# Substitutions in a nanobody designed against an Idiomarinaceae tail assembly chaperone

Target, a tail assembly chaperone from Idiomarinaceae: MGFKFKRVNEITWPVTADVPQDGGKTEKHDFFCRFRYITRSEFNRLQALGEEALMRHVIVGVGETKEDIDTTEKTIREVTEVPYYTSAIYQAFLKVLIGAEAKN

Starting nanobody, numbered sequentially rather than by an antibody scheme: QVQLQESGGGLVQAGGSLRLSCKASGILSEMNTLTWYRQAPGKERELVALIFIDNRAKTVDSVKGRFTISRDNVQNTVYLEMNNLKPEDTAVYYCNAYLRDESVDYWGQGTQVTVSS

A model of the two together, with the target as the first chain:
């Protein structure tokens, strides 16, 4: 009886940031971000408060591997202050929200 | 484990003010996000204001300029100053603390705010 949701409270997702380099090129930085689950209505409210509020609420941590996620407040703050990392994480988070696969 | 207890609710006339308090049994300075929610009868619980561990605060547009969230890490208490209250602010107000290292939200029991017209 009733619909049974398949839901995880946290998910670790791959992220690729394009890090600017001198001379107008970018270098890819592949890493992992762990996100907490939020509903569509929570997403809409947080997004209306601004991208910083949304990102700081949903990012559990980041790491070079999915096994070594750094959850410290210092790291989260540093990442959310860097636009090319925040942009990449935001795009990855949107894929998590809609259930898109991480690969191309 | 963190316990949260709200207080300061009550009955107030429109245009009045209240200050809600949320006392935490844990160390408030270790809580990554502190949030006030409210739930009116027959409505979904909604976010009203939040404050991050570095004291950056945000409030939703419907209460902007009227409500202010703050925290006192010495007394382990988060506050919601509510001014120019309106009947539509009538709700049960809940305190929430998010601890990233535990991946958990803690909730208080709520305090009733009733604004008479």
């Amino acid at each position: 009886m009733g619909f049974k949701f398949k839901r995880v409270n946290e998910i670790t997702w791959p992220v690729t940031a394009d890090v600017p380099q001198d001379g107008g090129k970018t270098e890819k930085h592949d890493f992992f971000c762990r996100f907490r689950y939020i509903t569509r209505s929570e997403f809409n409210r947080l997004q209306a408060l601004g991208e910083e509020a949304l990102m700081r609420h949903v990012i559990v941590g980041v790491g070079e591997t999915k096994e070594d996620i750094d959850t410290t407040e210092k790291t989260i703050r540093e990442v959310t202050e860097v636009p090319y990392y925040t942009s990449a994480i935001y795009q990855a988070f949107l894929k998590v929200l809609i259930g898109a696969e991480a690969k191309n | 484990q963190v316990q949260l207890q709200e207080s300061g609710g009550g009955l107030v006339q429109a245009g009045g003010s209240l200050r809600l308090s949320c006392k935490a049994s844990g160390i408030l300075s270790e809580m990554n996000t502190l949030t006030w929610y409210r739930q009116a009868p027959g409505k979904e619980r909604e976010l009203v204001a939040l404050i991050f561990i570095d004291n950056r605060a945000k409030t939703v547009d419907s209460v902007k300029g009227r409500f202010t969230i703050s925290r006192d890490n010495v007394q382990n208490t988060v506050y919601l100053e509510m001014n120019n209250l309106k009947p539509e602010d009538t709700a049960v107000y809940y305190c929430n603390a998010y601890l990233r290292d535990e991946s958990v939200d803690y909730w208080g029991q709520g305090t009733q705010v009733t604004v008479s017209s």

All structures and binding outcomes here are computed predictions, and none has been tested by experiment.

Mutant 1. T59G, in CDR2, leaves predicted affinity essentially unchanged. Thr59 only grazes Leu49 on a target helix, and glycine does the same, which suggests that the threonine side chain contributes little. Elsewhere, binder Asp54 comes to rest against target Arg77, without evident benefit. The starting design remains the current lead.

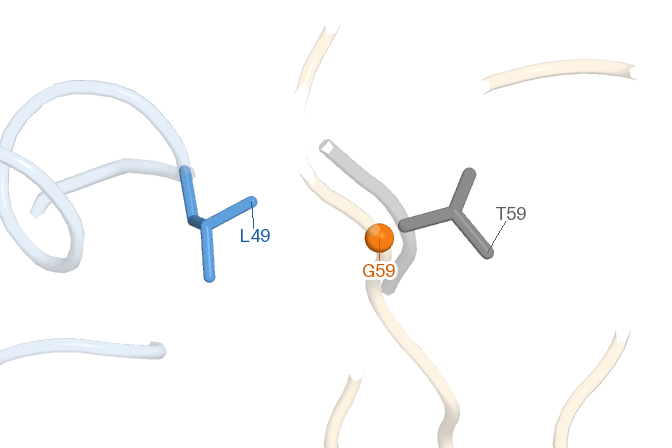
T59G beside target Leu49, with the old side chain in gray, the new one in orange and target residues in blue. In every panel, a dashed line is a polar contact in that particular model; the text goes by what most predictions agree on, which may be fewer bonds.

Mutant 2. Y98K, in CDR3, is predicted to impair binding. Tyr98 lies against Arg36 on a target strand, and with lysine the complex cannot be modelled with confidence. An aromatic ring is a good partner for the flat, charged end of arginine, whereas lysine probably brings repulsion. Tyr98 stays.

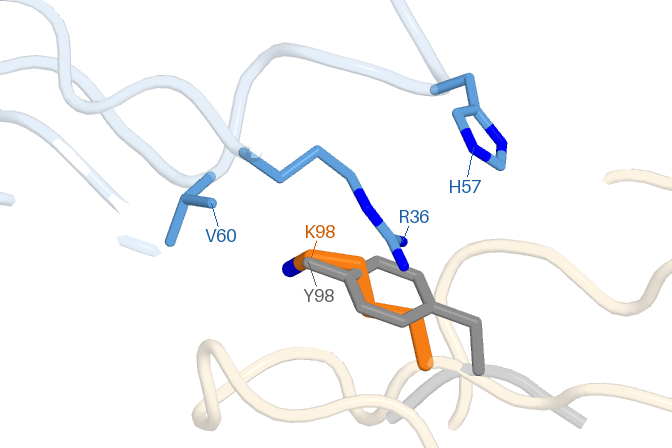
Y98K with target Arg36, His57 and Val60.

Mutant 3. With S103W, also in CDR3, predicted affinity decreases. Ser103 forms a hydrogen bond to Glu10 on a target strand, while the mutant has no reliable binding pose. Tryptophan lacks the hydroxyl and may be too bulky for this polar spot, so serine is retained.

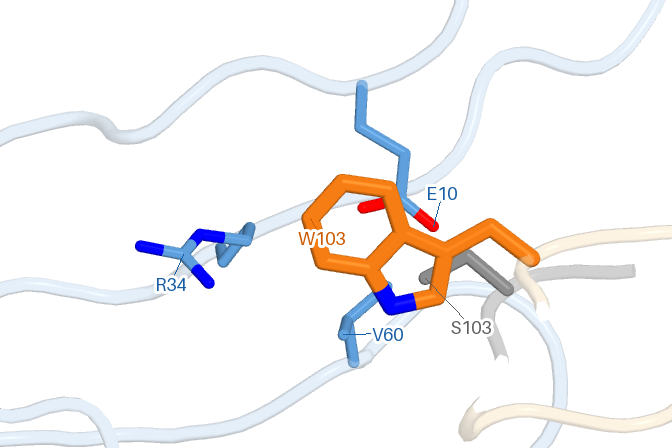
S103W with target Glu10, Arg34 and Val60.

Mutant 4. The CDR3 substitution D101K is expected to enhance affinity. Asp101 makes a hydrogen bond to Thr71 in a target loop, but Lys101 has no lasting contact, and the salt bridge from binder Glu46 to target Arg45 also disappears. The contacts therefore do not explain the gain. One possibility is that reversing the charge suits a loop that binds near target Glu10 and Glu73. This mutant becomes the current lead.

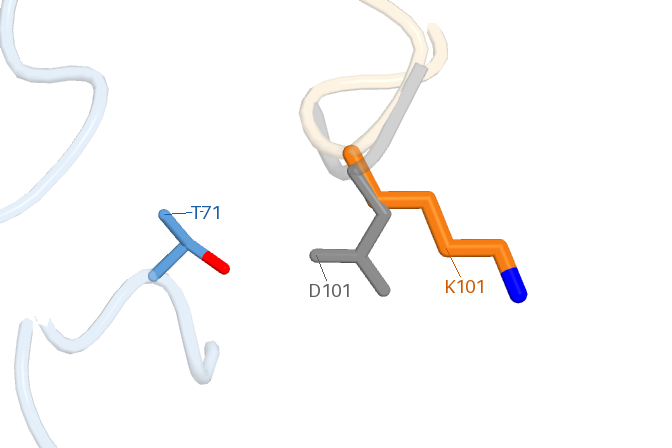
D101K beside target Thr71.

Mutant 5. R100E, in CDR3, is predicted to be severely damaging. Arg100 donates hydrogen bonds to the backbone of target Arg56 and Ile59, lies along target Val60 and Ile76, and forms a salt bridge with target Glu73. No dependable pose emerges for the mutant. Glutamate is shorter, cannot donate those hydrogen bonds and would be expected to repel Glu73. Arg100 is kept.

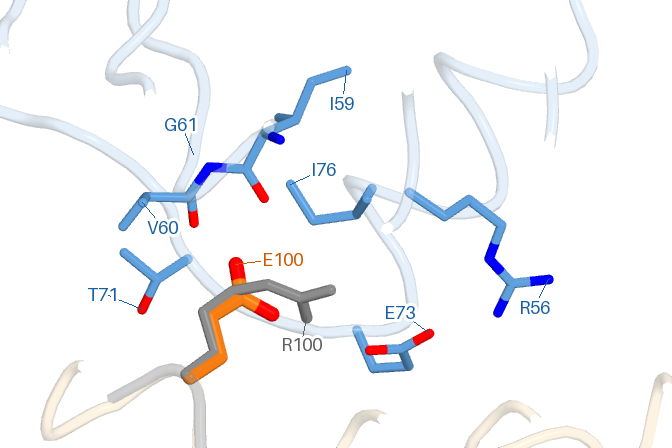
R100E laid onto the earlier design's pose, with target Arg56, Ile59, Val60, Glu73 and Ile76.

Mutant 6. Predicted affinity falls sharply with D54R, in CDR2. Asp54 forms a salt bridge with Arg56 on a target helix, and the arginine version cannot be placed on the target with confidence. The likely cause is that an attractive pair becomes a repulsive one, with target Arg77 adding further positive charge nearby. The current lead keeps Asp54.

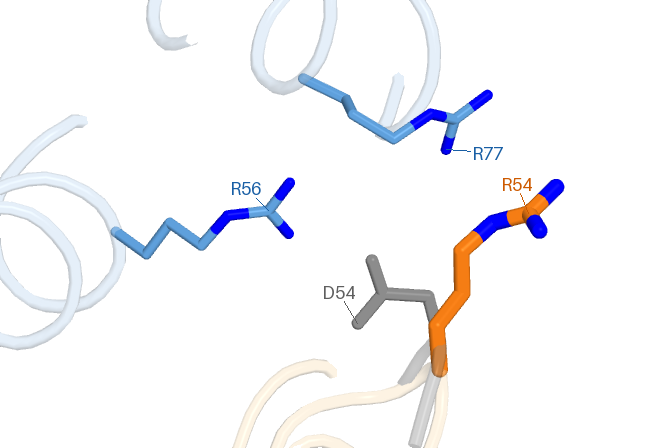
D54R with target Arg56 and Arg77.

Mutant 7. R56K and K58F, made together in CDR2, are predicted to improve binding. Binder Arg56 forms salt bridges with target Glu52 and Glu81, but it also sits close to the like charge of target Arg56. Lys56 keeps the packing and salt bridge with Glu52, gives up Glu81 and no longer makes that close approach.

At binder position 58, lysine touches target Leu49 and pairs with target Glu52. Phenylalanine trades the salt bridge for broader packing across Leu49, Glu52 and Ala53, a largely nonpolar stretch of helix. Reduced repulsion and better packing are both plausible explanations, and neither substitution can be credited alone. Both enter the current lead.

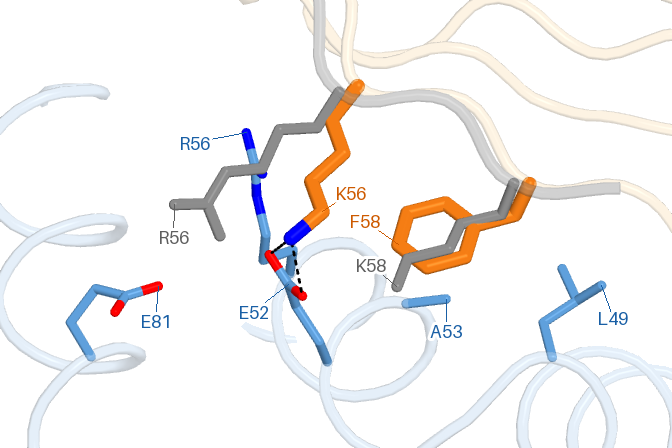
R56K and K58F with target Leu49, Glu52, Ala53, Arg56 and Glu81.

Mutant 8. Y98L is expected to reduce affinity greatly. The ring of Tyr98 rests on target Arg36, and replacing it with leucine leaves the binding pose uncertain. Leucine is uncharged, so the repulsion proposed for lysine cannot apply here. Loss of the aromatic surface may matter in both cases, at least in these sequence backgrounds. Tyr98 is retained.

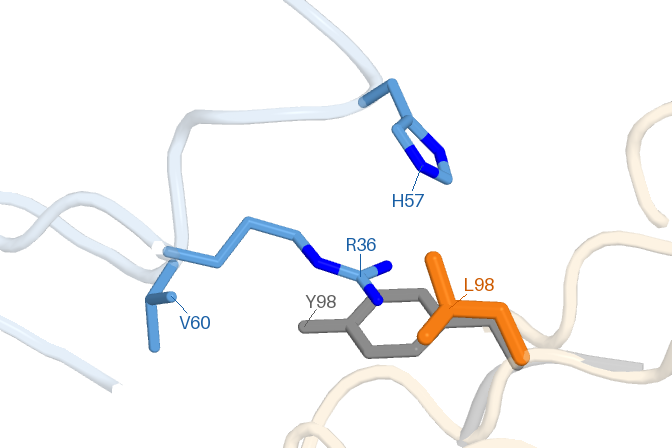
Y98L laid onto the earlier design's pose, with target Arg36, His57 and Val60.

Mutant 9. With E102G, in CDR3, predicted affinity increases. Neither glutamate nor glycine makes a persistent contact with the target, so any explanation is indirect. Like D101K, the substitution removes a negative charge from this loop, and glycine may also let the backbone turn more easily. The current lead now carries Gly102 alongside Lys56, Phe58 and Lys101.

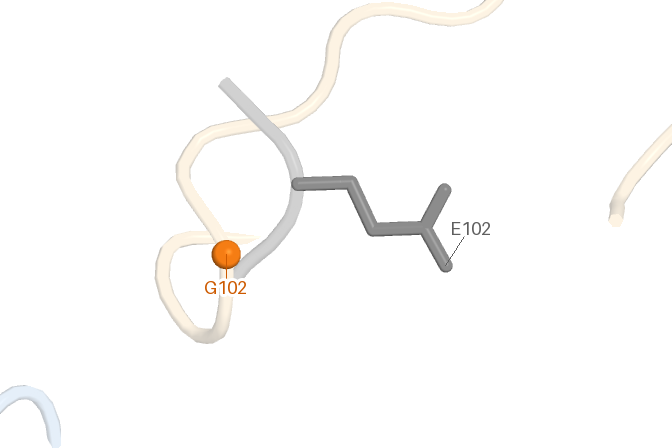
E102G, with no target residue close enough to be drawn.

Mutant 10. F58L is predicted to be tolerated, with no clear gain or loss. Phe58 covers target Leu49, Glu52 and Ala53, whereas leucine reaches only Leu49. The wider footprint of the ring thus appears dispensable, and a nonpolar contact with Leu49 may do much of the work. With no advantage to leucine, Phe58 stays.

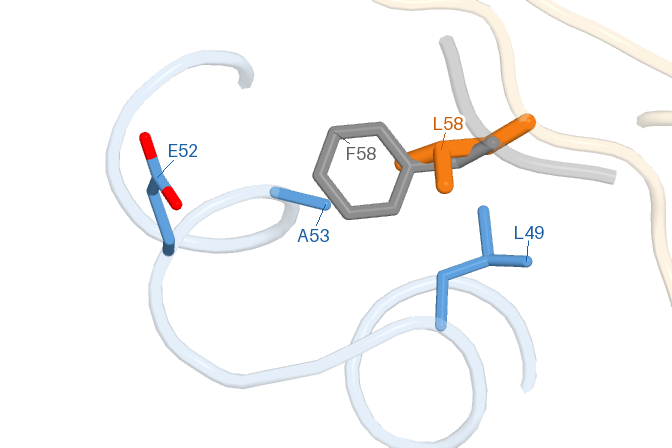
F58L with target Leu49, Glu52 and Ala53.

Mutant 11. L28I, in CDR1, is on a par with the current lead by the score. Neither residue is in steady contact with the target. A neutral prediction is unsurprising for an exchange of hydrophobic isomers away from the interface, and it is not carried forward.

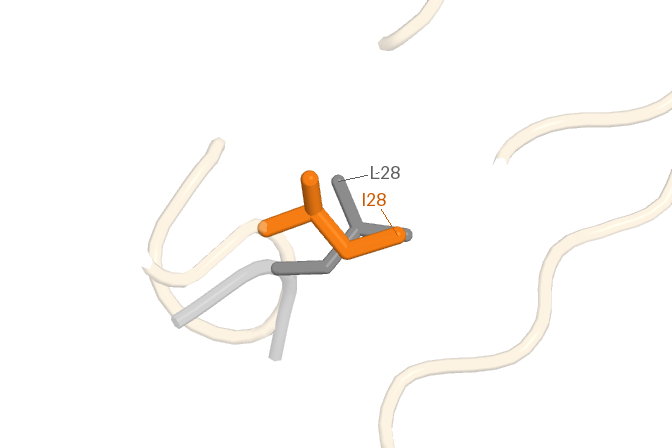
L28I, with no target residue within drawing range.

Mutant 12. Combining A57G in CDR2 with Y98L in CDR3 is predicted to impair binding. Binder position 57 stays clear of the target as either residue, and Leu98 packs against target Arg36 as tyrosine does. Binder Leu47 gains contact with target Leu49, and binder Gly102 and Ser103 form backbone hydrogen bonds to target Glu10. However, the hydrogen bonds from binder Asn32 to target Glu73 and from binder Glu44 to target Ser41 are lost, as is the packing of binder Glu46 on target Arg45. These losses may outweigh the gains, though the two substitutions cannot be separated. Neither is kept.

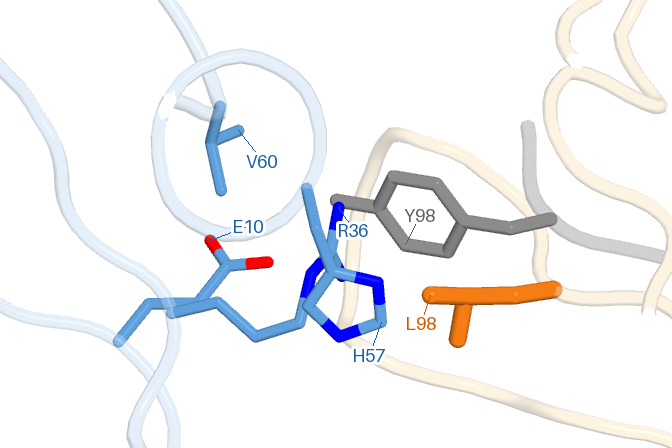
Y98L with target Glu10, Arg36, His57 and Val60.

Mutant 13. Pairing Y98L with L99R, both in CDR3, leaves predicted affinity about level. Leu98 packs against target His57 as well as Arg36, and Arg99 brushes Arg36, where Leu99 has no regular contact. In the framework, binder Arg45 gains a backbone hydrogen bond with target Arg45, and binder Leu47 settles against target Arg45 and Leu49. The Glu44 and Glu46 contacts lost in mutant 12 are again missing, and so is the salt bridge from binder Asp105 to target Arg36.

The cost of Leu98 evidently depends on context. Arg99 may compensate, but Gly102 has also arrived since mutant 8, so the cause is unresolved. The current lead is unchanged.

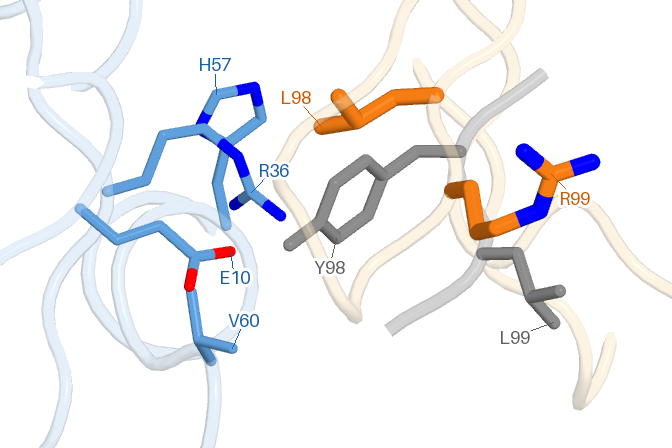
Y98L and L99R with target Glu10, Arg36, His57 and Val60.

Mutant 14. L28I together with L99R is predicted to be neutral. Neither position engages the target steadily, before or after substitution. Since L28I is also neutral alone, Arg99 seems to offer little while Tyr98 is present. Neither substitution is adopted.

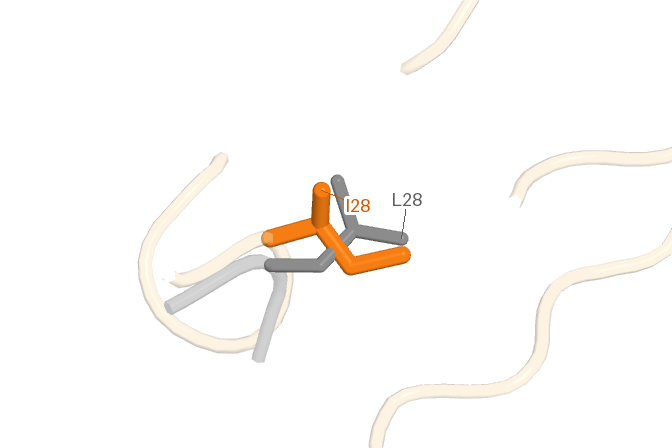
L28I, with no target residue near enough to appear.

Mutant 15. F52W, in CDR2, is far inferior by the score. Phe52 packs against target Ala53 and Arg56, and tryptophan keeps these contacts while also reaching target Glu52. The contacts alone do not account for the drop. The larger ring may fit awkwardly against the helix, a reminder that touching more residues need not mean fitting better. Phe52 remains.

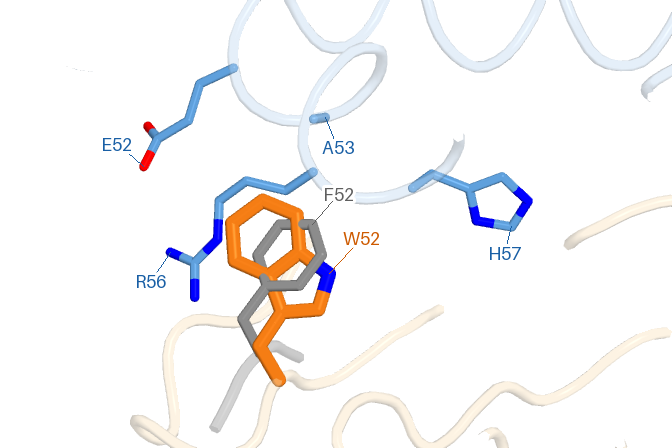
F52W with target Glu52, Ala53, Arg56 and His57.

Mutant 16. F58I is predicted to weaken binding substantially. Isoleucine retains the packing on target Leu49 and Ala53 but loses target Glu52. That loss is an unlikely explanation, because leucine also gives up Glu52 and is tolerated. Shape may be responsible: isoleucine branches right beside the backbone, which restricts how it can sit, whereas leucine and phenylalanine branch farther out. The current lead keeps Phe58.

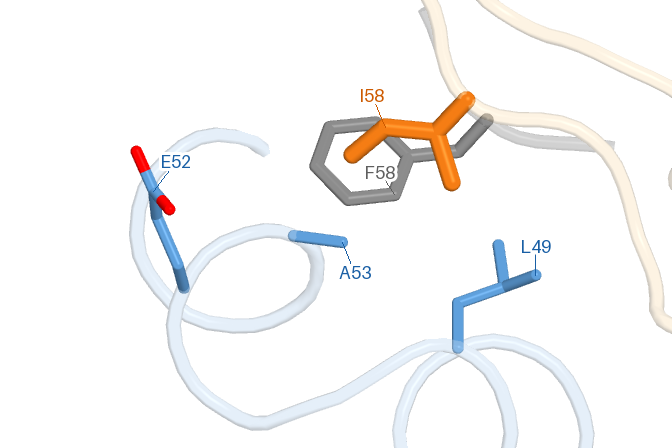
F58I with target Leu49, Glu52 and Ala53.

Mutant 17. With F52P, predicted affinity decreases steeply. Proline still touches target Arg56 but no longer covers target Ala53. Binder Ser103 gains packing on target Glu10, while binder Glu44 loses its hydrogen bond to target Ser41. Proline probably underfills the site and may distort the CDR2 backbone. Taken with F52W, this suggests a site closely matched to phenylalanine, which is retained.

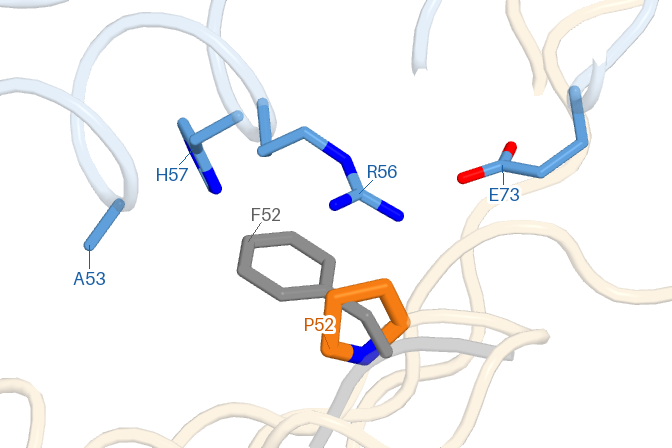
F52P with target Ala53, Arg56, His57 and Glu73.

Mutant 18. R100Y is expected to reduce affinity drastically. Arg100 bonds to the backbone of target Arg56 and Ile59, packs against target Val60, Thr71 and Ile76, and pairs with target Glu73. The tyrosine mutant yields no trustworthy pose. Since a neutral ring fares badly just as glutamate does, the site probably needs arginine's combination of reach, positive charge and hydrogen bond donors. Arg100 stays.

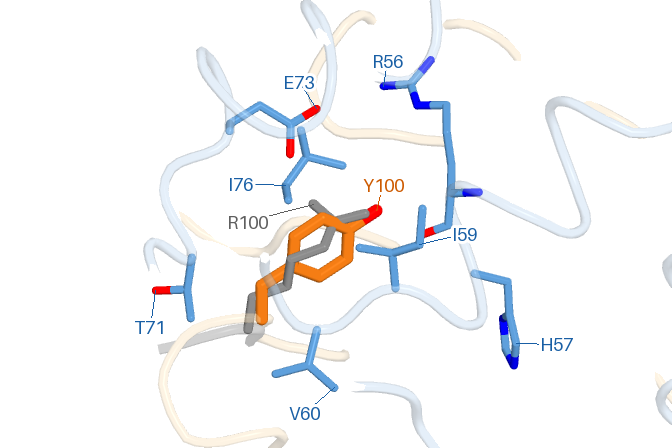
R100Y laid onto the earlier design's pose, with target Arg56, Ile59, Val60, Thr71, Glu73 and Ile76.

Mutant 19. K101D, which restores the starting residue, is predicted to be strongly damaging. Lys101 only skims target Thr71. With aspartate the pose shifts, and the residue lies at the edge of target Glu10, Arg36 and Val60. Binder Thr33 gains a hydrogen bond and packing with target His57, and binder Tyr37 meets target Arg45. Meanwhile, binder Asn32, Glu44 and Glu46 lose contacts with target Glu73, Ser41 and Arg45, respectively. The result agrees with mutant 4 and suggests that a negative charge is unwelcome here, although lysine forms no salt bridge. Lys101 is kept.

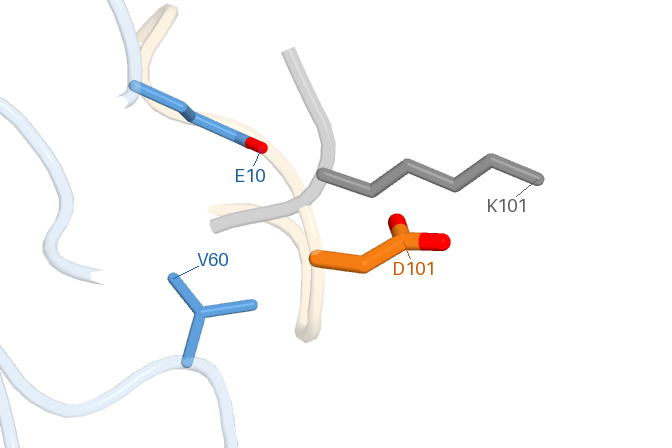
K101D with target Glu10 and Val60, the old binder laid onto the new pose.

The best design overall is mutant 9, which carries R56K, K58F, D101K and E102G. It is predicted to bind far better than the starting nanobody, and its interface is modelled with moderate confidence.

Final sequence: QVQLQESGGGLVQAGGSLRLSCKASGILSEMNTLTWYRQAPGKERELVALIFIDNKAFTVDSVKGRFTISRDNVQNTVYLEMNNLKPEDTAVYYCNAYLRKGSVDYWGQGTQVTVSS

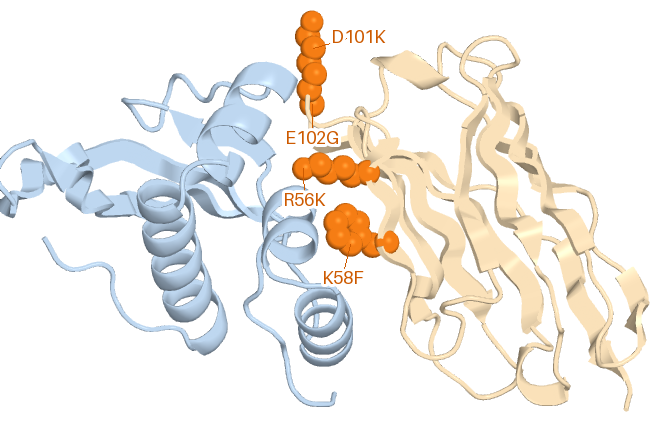
The final complex, with the target in pale blue, the binder in pale orange and the side chains that differ from the start as orange spheres.

Against this target, the predictions favor an interface carried by CDR2 and CDR3. In CDR3, they call for arginine at binder position 100, where it bonds to the target backbone and pairs with target Glu73. They also favor tyrosine at 98 against target Arg36, with leucine tolerated only in one combination, and small, polar serine at 103 beside target Glu10. Lysine at 101 and glycine at 102 are preferred to the original acidic residues, despite making little direct contact.

In CDR2, the predictions favor phenylalanine at 52 against target Ala53 and Arg56, and aspartate at 54 facing target Arg56 and Arg77. Lysine at 56, paired with target Glu52, is favored in combination with phenylalanine at 58 over target Leu49, where leucine serves about as well. Binder Asn32, Glu44, Glu46, Ile53 and Asp105 also contact the target in the final model, but their side chain preferences are untested.

The predictions argue against a positive charge at binder position 54 or 98, an acidic residue at 100 through 102, and tyrosine at 100. They also disfavor poorly matched shapes: tryptophan or proline at 52, isoleucine at 58 and tryptophan at 103.